Biochemist: The target is a DUF951 domain-containing protein from Mycoplasma.

Target sequence: MISPQDYQLGTIITLKKPHPSKTIEWEVVRLGLDIKLKSTTVENTYIIMERPSFHKRVKLIIKK

Starting antibody Fv: VH: EVKLVESGGGLVAPGGSLKLSCAASGFTFSKFYLSWVRQTPEKRLEWVAYILGYGSKTYYPDTVKGRFTISRDNAKNTLYLQMSSLKSEDTAIYYCIRFSVTNDYWGQGTTLTVSS VL: DVLMTQTPLSLPVSLGDQASISCRSSQTLLDDWGENSLEWYLQKPGQSPKLLIYRASNRASGVPDRFSGSGSGTDFTLKISRVEAEDLGVYYCFQFLNYIWTFGGGTKLEIK

Folding the sequences together gives this model.
């Protein structure tokens, strides 16, 4: 399970389960009470989830 | 216009090696994960590999793991598939694909034949 | 691995007929997002496969409304309300649950 220190705005992640858009890589675009993720491949596609849910669902932190 | 053009197919003896290429244009190459799918002579479709856009993480089914290596050169907008220890069951048309939610982009394919 | 079984293997039709193709998976394709990780492709003769239906029931860009997908979980159906000559070819279902991708064996739609 990841911790808040493992990510920041611009961090790219993958999720444990695939998204129905077939997006694999997500960019962190908002850090608040909720985390907003933007698909790197599909326009206008976002996920918003609470931080505890985000920490449970992340599979990998992808680096440059 | 999104274009994917495969090349490098040919006739190879069993146990041989071959490298396929896919030249891409019309999109920001480095953002997209990219895939190879093959179609056997029996018309079955089989996923072969994909490689992530932002990372170098790669994924393979057990049938090719250890024998095939997918890679990309973002400076050249080119996807590769290095194949080794080729078997007759690897005979297929190999497609380069950029999957999308509402419209996928497939190349025209390049043919590998593994035969004595 | 998720096994995908298509029936029938061959579907002879007359132009204007309704056609129905079945796809069954060995495990549920309903994901954590409440959507099915199931697509349909058509490969016309001499062409690469083209996406027809995504998320079990949504038509891809440019696909006529005579194509419809339905089903959830393990049982899925593709219907063509009035078959046209341009619809002939091989239809494949495809799943991407758990990032391991498999296709169904294909259904050839052909003129009787």
């Amino acid at each position: 399970m990841i911790s808040p220190q493992d990510y920041q705005l611009g961090t790219i992640i993958t999720l444990k389960k695939p998204h129905p858009s077939k997006t694999i890589e997500w960019e962190v675009v908002r850090l608040g009470l909720d985390i907003k993720l933007k698909s790197t491949t599909v326009e206008n596609t976002y996920i918003i989830m609470e931080r505890p849910s985000f920490h449970k669902r992340v599979k990998l932190i992808i680096k440059k | 216009e999104v274009k994917l053009v495969e090349s490098g197919g040919g006739l190879v003896a069993p146990g041989g090696s071959l490298k396929l290429s896919c030249a891409a244009s019309g999109f920001t190459f480095s953002k997209f994960y990219l895939s190879w799918v093959r179609q056997t002579p029996e018309k079955r479709l089989e996923w072969v590999a994909y490689i992530l856009g932002y990372g170098s993480k790669t994924y393979y089914p057990d049938t090719v793991k250890g024998r095939f290596t997918i890679s990309r050169d973002n400076a050249k907008n080119t996807l590769y598939l290095q194949m080794s220890s080729l078997k007759s069951e690897d005979t297929a048309i190999y497609y380069c694909i950029r999957f999308s939610v509402t419209n996928d982009y497939w190349g025209q394919g390049t043919t590998l034949t593994v035969s004595s | 691995d998720v096994l995908m079984t298509q029936t029938p293997l061959s579907l002879p039709v007359s132009l204007g007929d309704q056609a129905s193709i079945s796809c069954r998976s060995s495990q549920t394709l309903l994901d954590d997002w409440g959507e099915n990780s199931l697509e349909w492709y058509l490969q016309k003769p001499g062409q690469s496969p083209k996406l027809l239906i995504y998320r079990a029931s949504n038509r891809a860009s440019g696909v006529p409304d005579r194509f419809s997908g339905s089903g959830s979980g393990t049982d899925f159906t593709l219907k063509i309300s009035r078959v046209e000559a341009e619809d002939l070819g091989v239809y494949y279902c495809f799943q991407f649950l758990n990032y391991i991708w498999t296709f169904g064996g294909g259904t050839k739609l052909e003129i009787k």

Structural biologist: All structures and binding effects here are predictions from modelled interfaces, not measurements.

Biochemist: Numbering sequentially along each chain, what do VH F32→H and L52→K do?

Structural biologist: The predicted effect is strongly negative. In the starting template, VH F32 rests against target T41, and VH L52 against target I24 and E25. Polar replacements may spoil that packing, but this design cannot be placed reliably.

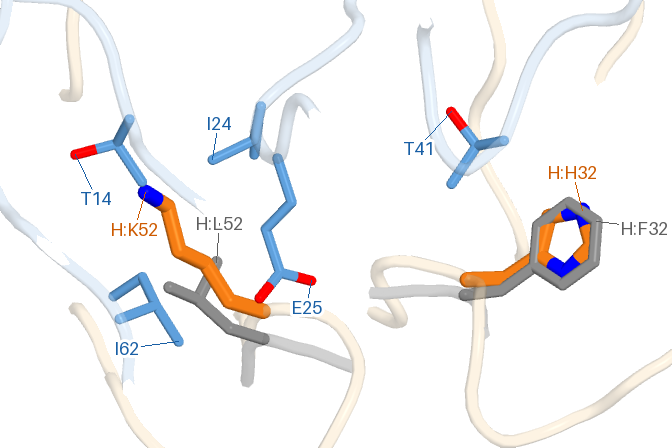
VH L52→K and F32→H are overlaid on the template's pose, with old side chains gray, new ones orange, and target residues, including I24, E25 and T41, blue. The close-ups each come from a single predicted structure, whose polar contacts are dashed; the discussion ignores those that don't recur across predictions.

Biochemist: What about VH F32→D with F99→G?

Structural biologist: A large predicted loss. The rings that met target T41 and K22, respectively, are gone. Lost packing is plausible, though no dependable binding geometry emerges.

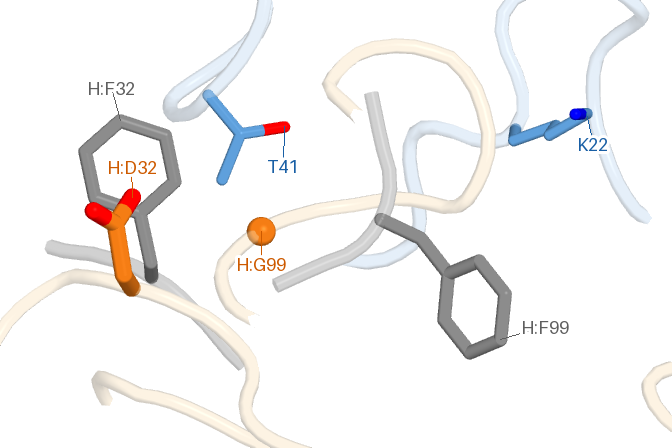
VH F32→D and F99→G appear with target K22 and T41.

Biochemist: And VH F32→N with L52→I?

Structural biologist: This design is predicted to bind much more weakly, and its placement is uncertain. Isoleucine stays hydrophobic, so suspicion falls on losing the ring beside target T41, although neither substitution is isolated.

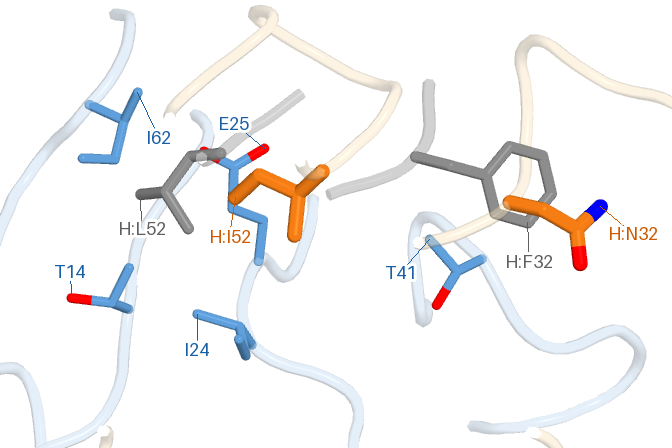
VH L52→I and F32→N are shown near target I24, E25 and T41.

Biochemist: In CDR-H3, how do VH S100→N and V101→D fare?

Structural biologist: The modelled interaction gets stronger, making this the template. VH S100 only grazed target K22, whereas the asparagine's backbone hydrogen-bonds to it. VH D101 keeps valine's contacts with target S21 and V42 and adds a backbone-to-backbone bond with S21. Both new bonds use the binder's main chain, suggesting a better-seated loop.

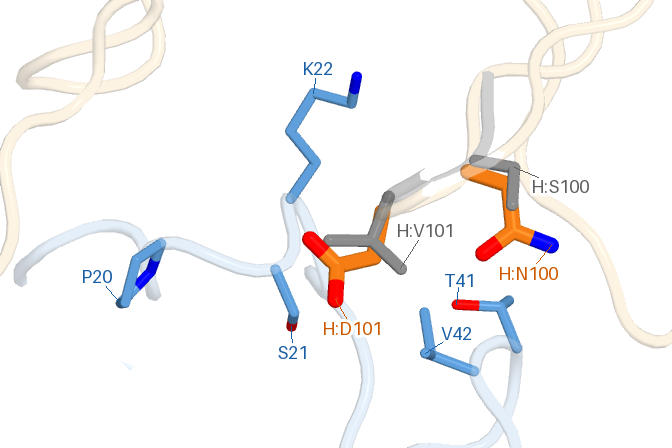
VH S100→N and V101→D appear with target S21, K22 and V42.

Biochemist: What follows from VH G53→Y and K57→R in CDR-H2?

Structural biologist: The modelled interaction gets much weaker. VH Y53 keeps the backbone bond to target E25 and reaches T40, but arginine only brushes target L60, where lysine packed. VH Y33 switches hydrogen-bond partners, while VH F32 and D101 lose target T41 and V42, respectively. The added bulk may displace neighbouring loops.

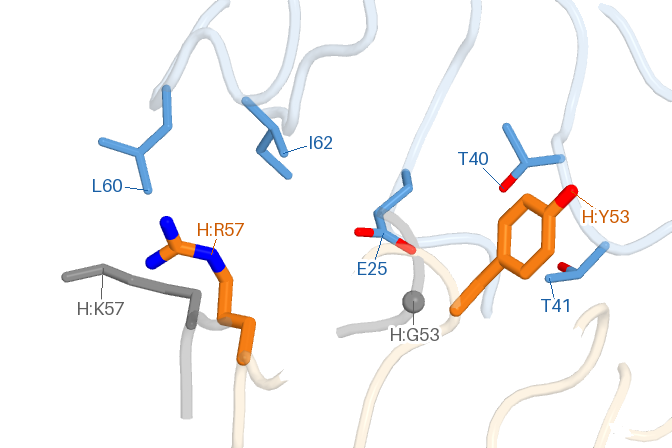
VH G53→Y and K57→R are drawn with target E25, T40, L60 and I62.

Biochemist: How about VH L52→S with VL Y99→P?

Structural biologist: The predicted loss is large, with no trustworthy pose. In the template, the leucine contacts target I24, E25 and I62. The tyrosine lies against target K17, P18 and I24 and hydrogen-bonds to the L15 backbone. The smaller replacements probably cannot cover those surfaces.

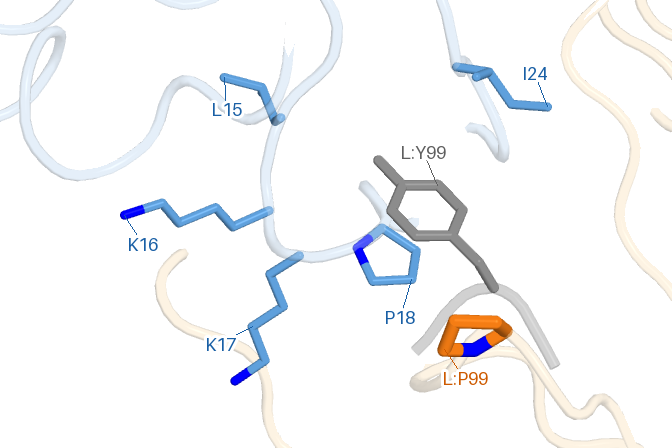
VL Y99→P is shown with target L15, K17, P18 and I24.

Biochemist: And VH D104→N with VL Y99→R?

Structural biologist: The predicted effect is negative. Neutral asparagine gives up the salt bridge to target K22. Arginine abandons the tyrosine's contacts and sits against target K59, another positive charge. VH N100 also shifts from target K22 to T41, and VL N98 loses its bond to target K17. Either substitution could be responsible.

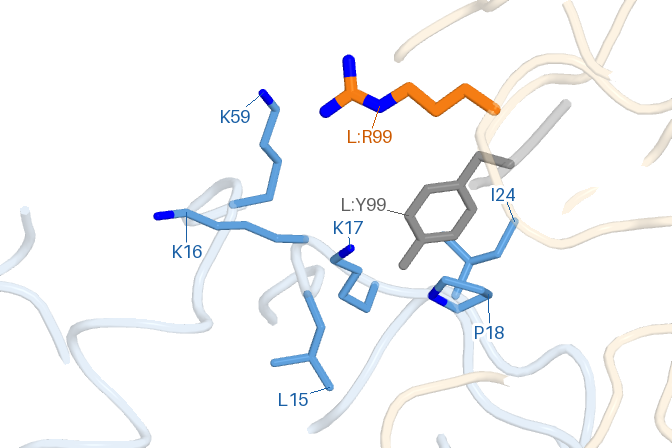
VL Y99→R appears with target L15, K17, P18, I24 and K59.

Biochemist: What happens with VH Y54→F and VL F96→N?

Structural biologist: Predicted binding is far weaker, and the new contacts are unresolved. VH Y54 originally meets target I12, E25 and T40, while VL F96 meets target P20 and K22. One substitution removes a hydroxyl and the other a whole ring, so I suspect the latter but cannot separate them.

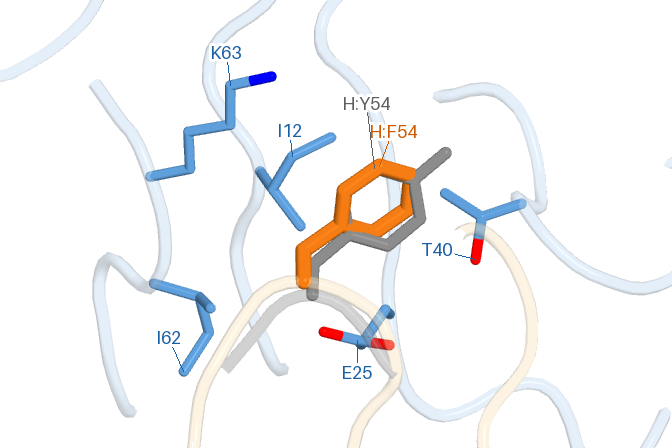
VH Y54→F is drawn with target I12, E25 and T40.

Biochemist: What does VL L97→V do alone?

Structural biologist: It gives a predicted gain and joins the template. Either side chain at this CDR-L3 position scarcely reaches target P18, and VL N98 loses its hydrogen bond to target K17. The contacts don't explain the gain.

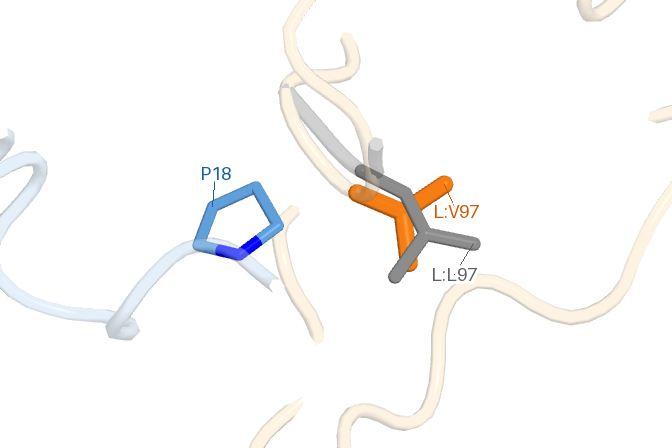
VL L97→V is shown beside target P18.

Biochemist: And its neighbour, VL F96→Y?

Structural biologist: The predicted effect is about neutral, so the template keeps phenylalanine. The ring still lies against target P20 and K22, and both VL Y96 and VL R55 gain hydrogen bonds to the target P20 backbone. Such bonds may merely repay the cost of displacing water.

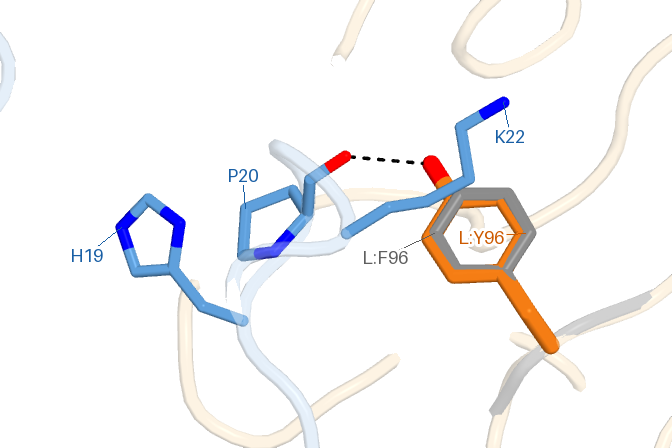
VL F96→Y appears with target H19, P20 and K22.

Biochemist: How do VH K57→Y and VL E35→Q compare?

Structural biologist: This design is predicted to bind more tightly and becomes the template. Lysine was only skimming target L60; tyrosine packs against both L60 and I62, hydrophobic residues that should suit a ring. VL Q35 retains contact with target P20. Elsewhere, VL Y41 gains a hydrogen bond to target K22, while VH G55 loses its bond to target E25 and VL D31 loosens from target P20. The new packing is an attractive explanation, but removing glutamate's charge could contribute.

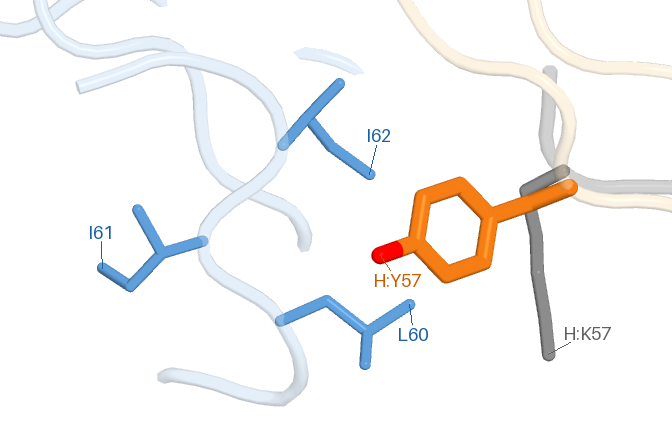
VH K57→Y is drawn with target L60, I61 and I62.

Biochemist: What about VH F99→A by itself?

Structural biologist: The predicted effect is strongly negative. Both residues make only marginal contact with target K22, and VL F96 even gains packing against target P18, so the contacts offer no explanation. Perhaps the ring supports the shape of CDR-H3.

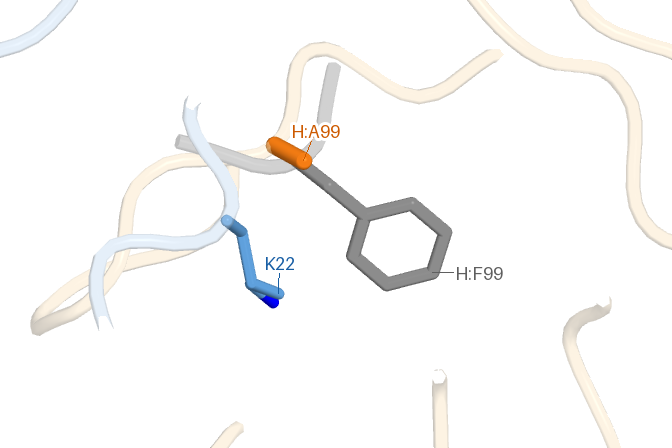
VH F99→A is shown beside target K22.

Biochemist: And VL A60→V with N98→T?

Structural biologist: Predicted binding is essentially unchanged, and neither is kept. Before and after, VL position 60 has no consistent target contact, and VL position 98 just grazes target P18.

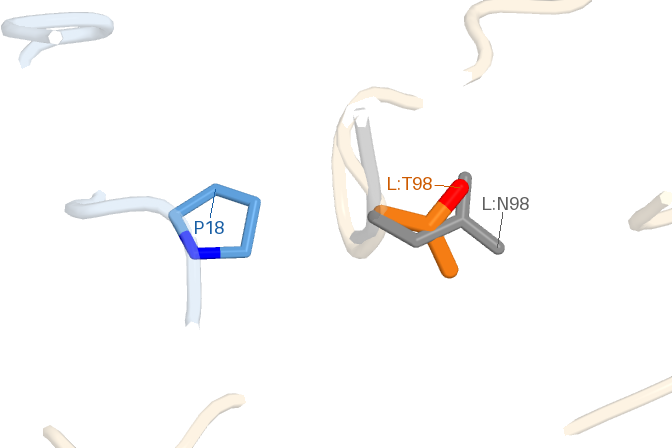
VL N98→T appears beside target P18.

Biochemist: Suppose VH G53→A accompanies F99→A?

Structural biologist: The modelled interaction is weaker than the template's. VH A53 preserves the backbone bond to target E25, while VL D31 and F96 pick up target P20 and P18, respectively. Since VH F99→A alone costs more, the missing ring probably drives this loss too.

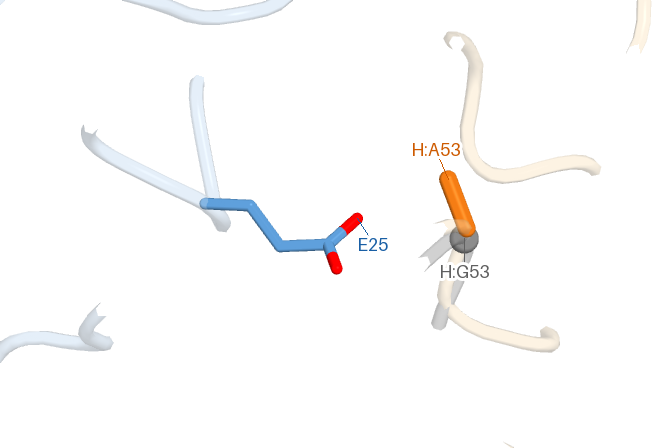
VH G53→A is drawn with target E25.

Biochemist: What does VL D31→S do in CDR-L1?

Structural biologist: There is no clear predicted gain or loss, so the template stands. Serine settles against target P20, which aspartate hardly reached, but VL D32 loses contact with target K17, and VL Y41 its bond to target K22. These changes may cancel.

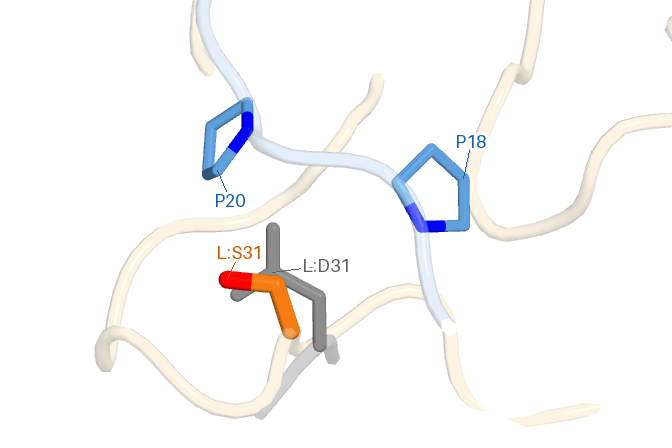
VL D31→S is shown with target P18 and P20.

Biochemist: Which design is best overall?

Structural biologist: The one carrying VH K57→Y, S100→N and V101→D with VL E35→Q and L97→V. It is predicted to bind much more tightly than the start, with a confidently modelled interface.

Its sequence: VH: EVKLVESGGGLVAPGGSLKLSCAASGFTFSKFYLSWVRQTPEKRLEWVAYILGYGSYTYYPDTVKGRFTISRDNAKNTLYLQMSSLKSEDTAIYYCIRFNDTNDYWGQGTTLTVSS VL: DVLMTQTPLSLPVSLGDQASISCRSSQTLLDDWGQNSLEWYLQKPGQSPKLLIYRASNRASGVPDRFSGSGSGTDFTLKISRVEAEDLGVYYCFQFVNYIWTFGGGTKLEIK

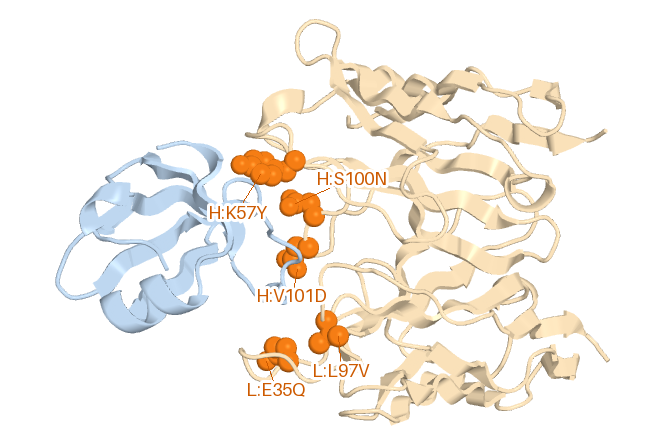
The whole complex shows the target pale blue, the binder pale orange and the substituted side chains as orange spheres.

Biochemist: So what does this target want from a binder?

Structural biologist: The predictions favor acids around target K22, namely VH D104 and VL E39, and aromatic cover along target L15 to I24 from VL W33, F96 and Y99 and VH Y33 and Y50. Several of these are supported only by their contacts. In CDR-H2, they favor leucine at VH 52, backbone bonds to target E25 from a small VH 53 and from VH Y54, and tyrosine at VH 57 against target L60 and I62. CDR-H3 suits the polar pair VH N100 and D101, which end up hydrogen-bonded to target T41 and S21, respectively. Valine is preferred over leucine at VL 97.

They disfavor removing the VH F99 ring, however slight its target contact. With less certainty, because the substitutions come in pairs, they also argue against polar replacements for VH F32, bulk at VH 53, losing the rings at VL 96 or 99, and positive charge beside target K59.